User: The target is a HigA family addiction module antitoxin from the Terrabacteria group: MHIAYRLAKEIHIPQSRISDILSGERGITADTAMRFAMYFGTTPQFWLNIQNQYDLDMLKVSGKIVNMSDIRPYNLMQG

The starting nanobody, numbered sequentially rather than by an antibody scheme, is: QVQLQESGGGLVQAGGSLRLSCTYSGQTDSIKGAGWFRQAPGKERETVATILIETGGTQYADAVKGRFTISRDNAKDTVYLEMNSLKPEDTAVYYCASFSLSPRVGTLVNWGQGTQVTVSS

Predicted structure:
Amino acid sequence: MHIAYRLAKEIHIPQSRISDILSGERGITADTAMRFAMYFGTTPQFWLNIQNQYDLDMLKVSGKIVNMSDIRPYNLMQG
Amino acid sequence: QVQLQESGGGLVQAGGSLRLSCTYSGQTDSIKGAGWFRQAPGKERETVATILIETGGTQYADAVKGRFTISRDNAKDTVYLEMNSLKPEDTAVYYCASFSLSPRVGTLVNWGQGTQVTVSS
């Protein structure tokens, strides 16, 4: 039994959206977070927070933070 | 893959306490959320509590607020449910669940096998 197919049918979205989320090609929107919340009995905030933590993990693993090394903190005491 | 194993269920008198444990194994660094759910005979499965693994943020069903506490020990890959002031209506099979967006896990939600909690009057 295909869990992604069943989930997509039950929450009324295309199976490709579920597949793209699981593959990392698509993020969870507020609409999708609400649908997940209704189906799994969570809050939509729970899913959006999970998305945020996953995105930060992927940024760290990707090595892209090295490209940000020249960003200097804003000095509020001078402004 | 992620596997979940619940423990700590049993028979307890009304007013009593139990602590459920859920240990996850496999690709555990990919788990970003966890929760406890329950299903009583003849009822739909319902959410009891959820927790964000990295921040510790929690949410509870109204029926259990003030009596149940979800917590995690990330070093042990374990989530707990402390259940106090138990009532007969808390009788259910309790399921642990993990939540992930990682392609390595391949599913949004993984479920444990369940542990029976029976609260007698």

Advisor: However plausible they seem, the structures and binding effects described here are predictions, not measurements.

User: What do the binder changes I51->L, L52->Y and V109->F do to the starting design?

Advisor: The modelled interaction gets far weaker. Originally, L52 in CDR2 rests against target F46 and N49, I51 grazes target F46, and V109 in CDR3 meets target F40 and W47. Two new aromatic rings may crowd these spots, but the design has no reliable pose to check. The starting design remains the current lead.

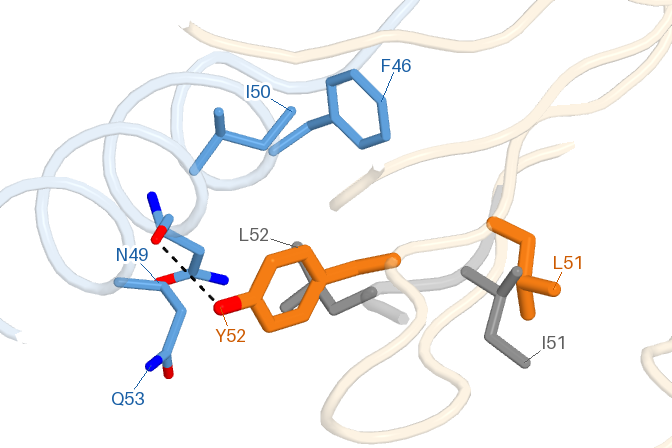
Binder L52->Y and I51->L are shown with target F46, N49, I50 and Q53, with old side chains gray, new ones orange and target residues blue. Here and below, any dashes link polar atoms that lie close in one sampled model; the text goes by what most predictions agree on, which may be fewer bonds.

User: What about L52->R, F99->M and T107->V?

Advisor: This design ranks far worse. In the current lead's CDR3, F99 lies against target F46, W47 and I50, while T107 skims target L22. Putting a charge in place of binder L52 may suit this greasy surface poorly, though the new contacts are uncertain and no single change can be blamed.

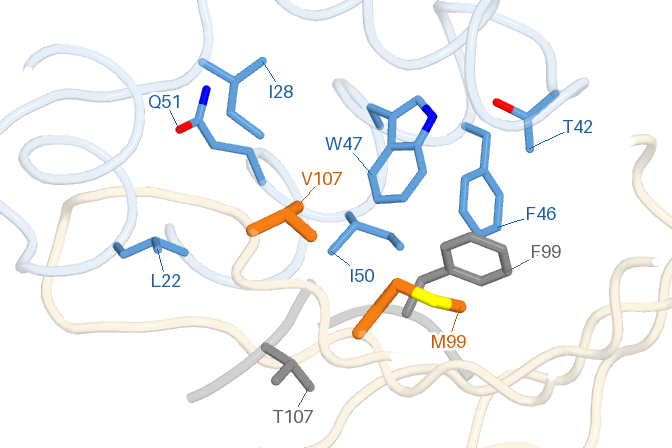
Binder F99->M and T107->V appear with target L22, I28, T42, F46, W47, I50 and Q51.

User: And G33->V, A34->H and L52->W?

Advisor: The predicted effect is strongly negative. Binder G33 and A34 in CDR1 only brush target F46, the ring that binder L52 leans on, and G33 also brushes target I50. All three changes add bulk around that ring, which may be why the binder can no longer be placed with confidence.

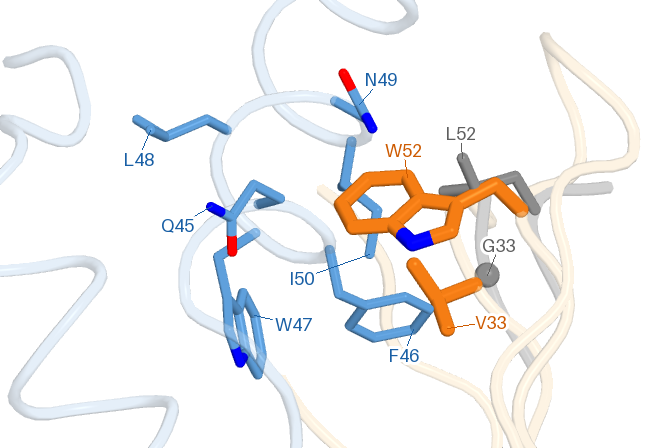
Binder L52->W and G33->V are laid onto the earlier pose, beside target Q45, F46, W47, L48, N49 and I50.

User: How does G33->M fare alone?

Advisor: It ranks far worse, and no dependable complex emerges. Glycine's light contact with target F46 and I50 apparently does not mean there is space to fill. A side chain here may collide with its surroundings or disturb a backbone shape that glycine allows.

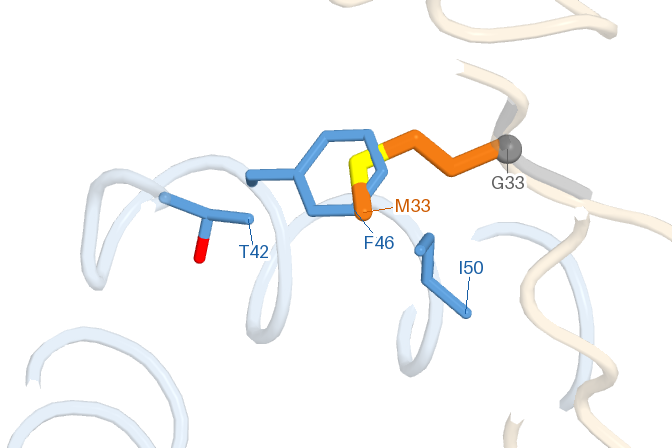
Binder G33->M is laid onto the earlier pose, near target T42, F46 and I50.

User: What happens with T50->I?

Advisor: The predicted effect is about neutral, so the current lead keeps T50. This CDR2 threonine sits against target F46, and isoleucine holds that contact while also reaching target T42. The position seems to accept either branched side chain, with no evident gain from the extra contact.

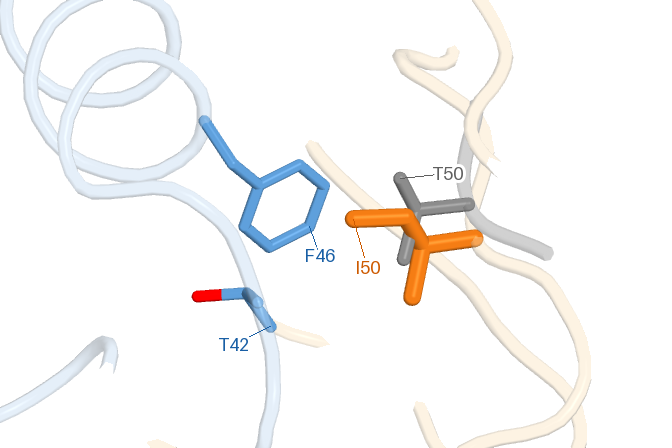
Binder T50->I is shown with target T42 and F46.

User: What about K32->Y, T55->D and R104->K?

Advisor: The modelled interaction gets stronger, and all three changes enter the current lead. In CDR1, K32 lies against target I50 and Q53 and forms a salt bridge with target D57. Tyrosine keeps the first two contacts, trades the salt bridge for a hydrogen bond, and also rests on target Y54 and D57.

Binder position 55 loses its faint contact with target Q53, position 104 has no lasting contact either way, and binder Q59 loses its hydrogen bond to target T43. Tyrosine, offering both a broad ring and a hydroxyl, is the likeliest contributor, although this design does not isolate it.

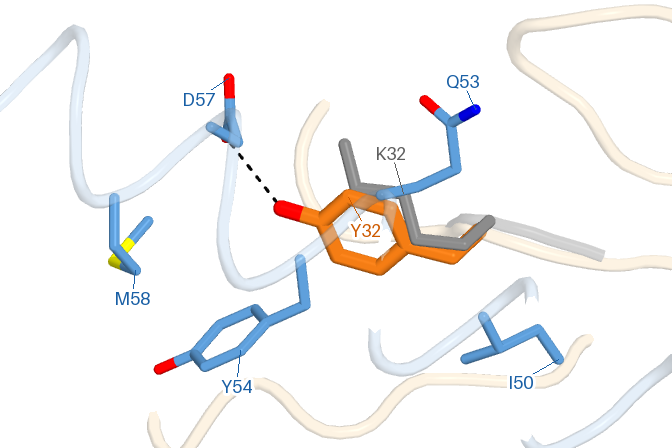
Binder K32->Y appears with target I50, Q53, Y54, D57 and M58.

User: On that background, what does G33->V do?

Advisor: Its predicted effect is strongly negative. Glycine's glancing approach to target F46 and I50 gives way to a model with no trustworthy pose. Valine is shorter than methionine yet fares similarly, suggesting that even modest bulk is too much here.

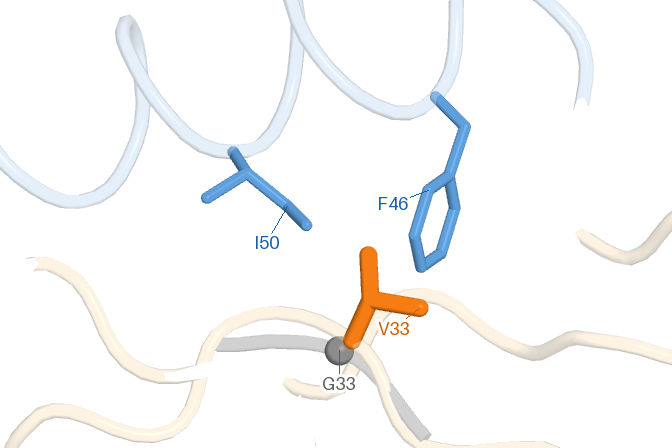
Binder G33->V is laid onto the earlier pose, beside target F46 and I50.

User: How about Y32->V, D55->Q and F99->Y?

Advisor: The design ranks far worse, and its placement is unresolved. Valine cannot make the hydrogen bond from binder Y32 to target D57, and tyrosine at 99 would bring a polar hydroxyl toward target F46, W47 and I50. Either could matter more than replacing binder D55, which has no stable partner on the target.

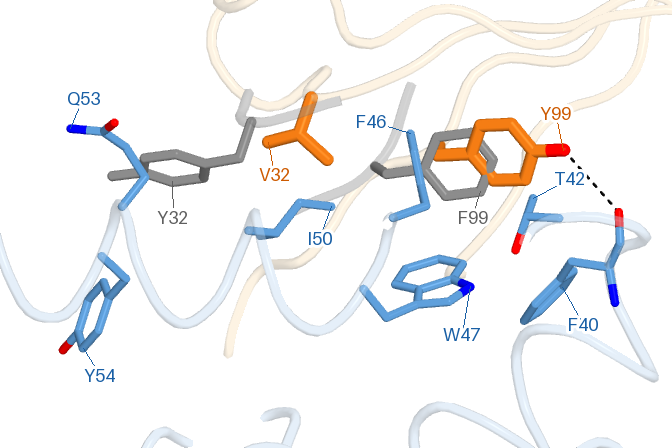
Binder F99->Y and Y32->V are shown with target F40, T42, F46, W47, I50, Q53 and Y54.

User: What comes of G33->S, F99->I and G106->T?

Advisor: The modelled interaction becomes much weaker, leaving no credible pose. The design replaces the binder ring lying on target F46, W47 and I50, and adds side chains at two glycines, including G106 in CDR3, which grazes target L22. Given the single changes at binder G33, serine is a reasonable suspect, so this says little about isoleucine at 99.

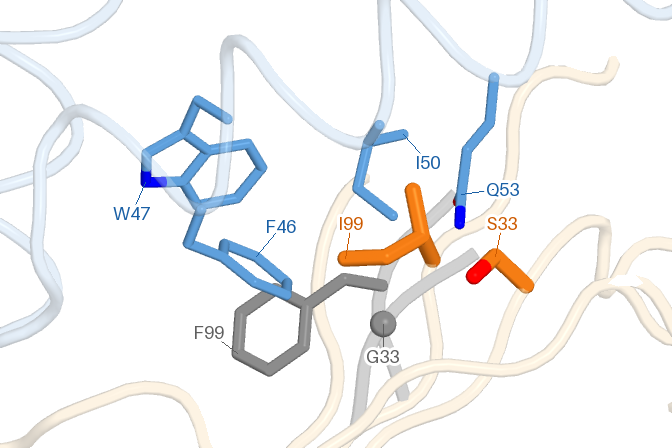
Binder F99->I and G33->S appear with target F46, W47, I50 and Q53.

User: And Y32->D, G33->R and S102->Y?

Advisor: The predicted effect is negative by a wide margin. Aspartate removes the binder's Y32 ring and would put a negative charge near target D57, while arginine adds great bulk at 33. Binder S102 only skims target L22 and Y54 beforehand. Repulsion and crowding are plausible, but the new pose is too uncertain to confirm either.

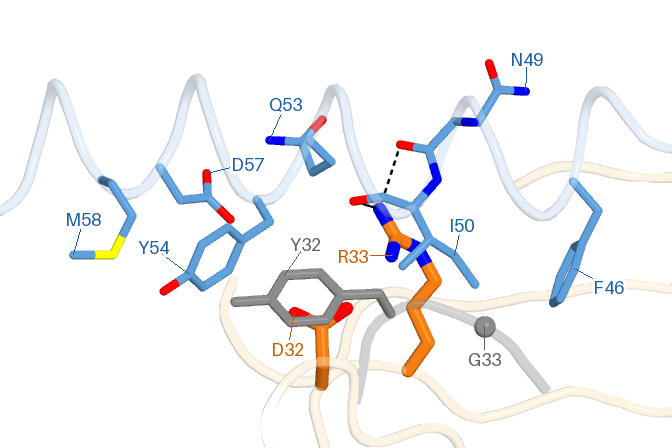
Binder Y32->D and G33->R are shown with target F46, N49, I50, Q53, Y54, D57 and M58.

User: What do Y32->I, A34->I and I51->L give?

Advisor: They give a design that ranks far worse, with no settled pose. Isoleucine lacks the hydroxyl that binder Y32 offers target D57. The other two changes enlarge or reshape binder residues that hardly reach target F46, and might disturb the nanobody's own packing.

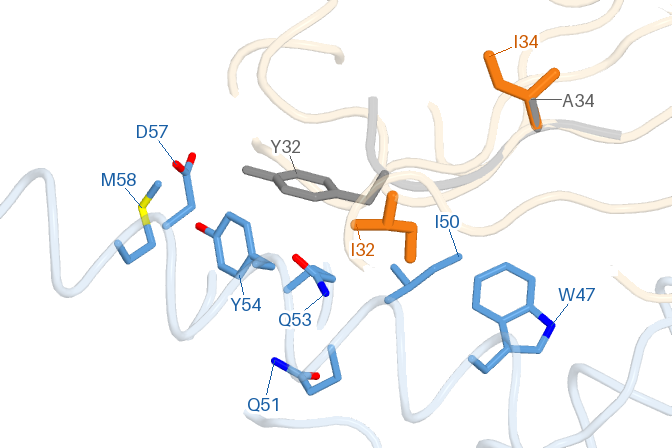
Binder Y32->I and A34->I are laid onto the earlier pose, with target W47, I50, Q51, Q53, Y54, D57 and M58.

User: What does F99->V do by itself?

Advisor: It ranks better, and V99 joins the current lead. Valine meets the same target residues as phenylalanine: F46, W47 and I50. Elsewhere, binder L101 loses contact with target I28 and Q51, and binder P103 with target Y54. The contacts therefore do not explain the gain, though a compact hydrophobic side chain may fit with less strain.

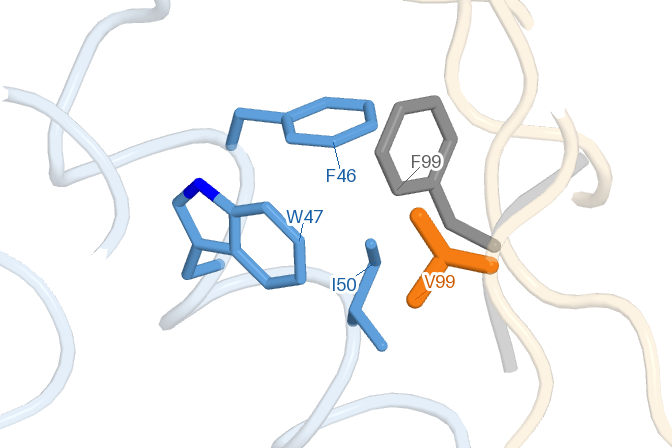
Binder F99->V appears with target F46, W47 and I50.

User: How do E54->H, G106->H and V109->W fare?

Advisor: The predicted effect is positive, and the current lead takes on all three. In CDR2, H54 keeps glutamate's contact with target Q53 while removing a negative charge close to target D57. Where binder G106 merely brushes target L22, H106 settles against target L22, G24 and Y54, with a hydrogen bond between its backbone and that of L22. Binder V109 by now rests only on target F40, whereas tryptophan spans the aromatic target residues F40, F46 and W47.

Binder L52 also gains contact with target I50, and binder S102 a backbone hydrogen bond with target Y54. Less repulsion and broader packing could both help, but their shares cannot be separated.

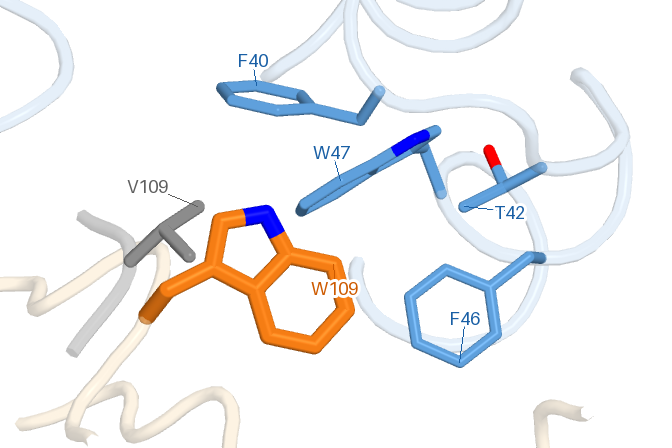
Binder V109->W is shown with target F40, T42, F46 and W47.

User: What about V99->Y?

Advisor: The modelled interaction gets far weaker. Valine's seat on target F46, W47 and I50 is replaced by no convincing arrangement. Tyrosine's size, the cost of burying its hydroxyl, or both may be responsible, consistent with the earlier preference for valine over phenylalanine.

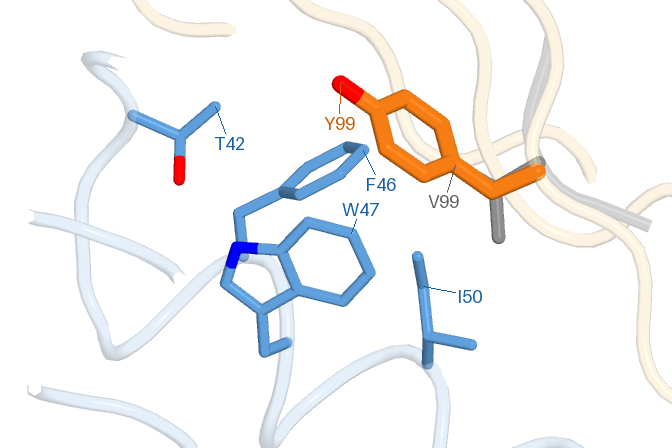
Binder V99->Y appears with target T42, F46, W47 and I50.

User: And L52->I, V99->F and P103->F?

Advisor: This design ranks far worse and cannot be positioned reliably. In the current lead, L52 touches target F46, N49 and I50, and P103 touches target M58. The changes shift the branching at 52, reverse the favorable change at 99, and remove a proline that may shape CDR3. Any of these could contribute.

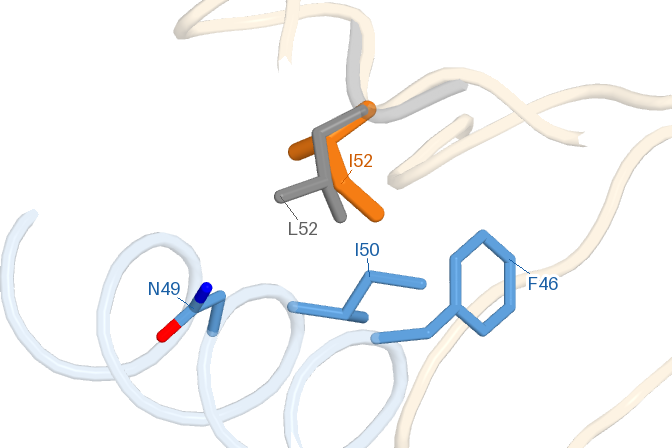
Binder L52->I is laid onto the earlier pose, beside target F46, N49 and I50.

User: What happens with Y32->G?

Advisor: The predicted effect is strongly negative, so Y32 stays. Tyrosine covers target I50, Q53, Y54 and D57 and hydrogen bonds to D57, whereas glycine retains only a faint touch on I50. The backbone hydrogen bonds from binder S102 to target Y54 and from binder H106 to target L22 also disappear, suggesting that this CDR1 ring helps hold CDR3 against the target.

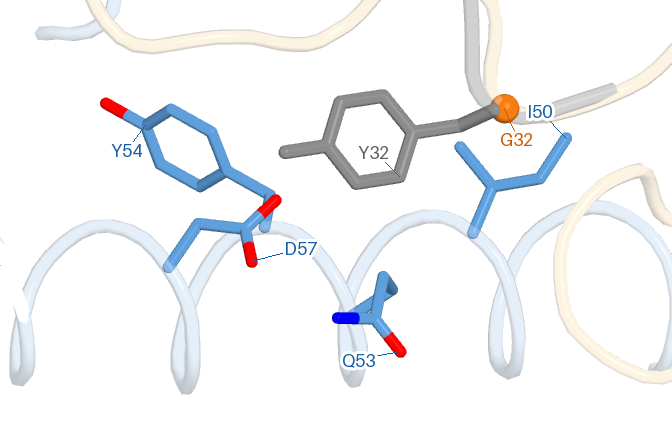
Binder Y32->G is shown with target I50, Q53, Y54 and D57.

User: Which design comes out best overall?

Advisor: The current lead, carrying K32->Y, E54->H, T55->D, F99->V, R104->K, G106->H and V109->W, ranks far better than the start and has a confidently predicted interface. Its sequence is: QVQLQESGGGLVQAGGSLRLSCTYSGQTDSIYGAGWFRQAPGKERETVATILIHDGGTQYADAVKGRFTISRDNAKDTVYLEMNSLKPEDTAVYYCASVSLSPKVHTLWNWGQGTQVTVSS

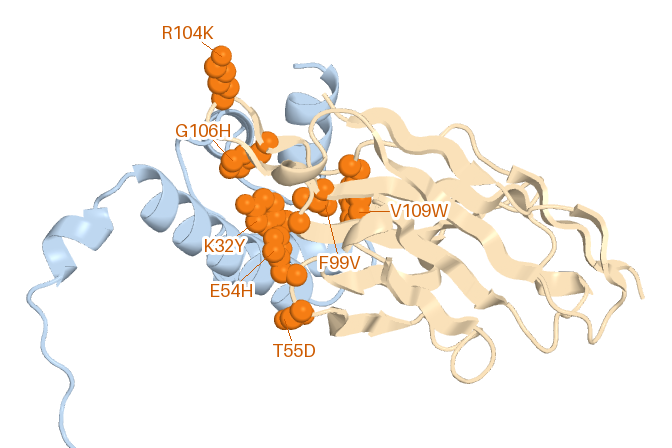
The whole final complex shows the target in pale blue and the binder in pale orange, with side chains that differ from the start as orange spheres.

User: What does this target want from a binder?

Advisor: The predictions favor well-fitted hydrophobic cover for target F40, F46, W47 and I50, with polar contacts around it. Single changes give the clearest guidance: compact, nonpolar valine at binder position 99, glycine at 33, and at 32 a tyrosine that lies along the target helix and hydrogen bonds to target D57.

Supported only as a group are a large aromatic at binder 109, histidine at 106 beside target L22, and a nonacidic residue at 54. The best model also keeps binder L52, L101 and L108 as hydrophobic contacts, and framework T47 hydrogen bonding to the target backbone at F40 and G41, though none of these is tested alone.

The predictions argue against adding a side chain at binder 33, placing an aromatic ring at 99, especially tyrosine, or stripping the ring from 32. More tentatively, they favor leaving leucine at 52 and keeping negative charge away from target D57.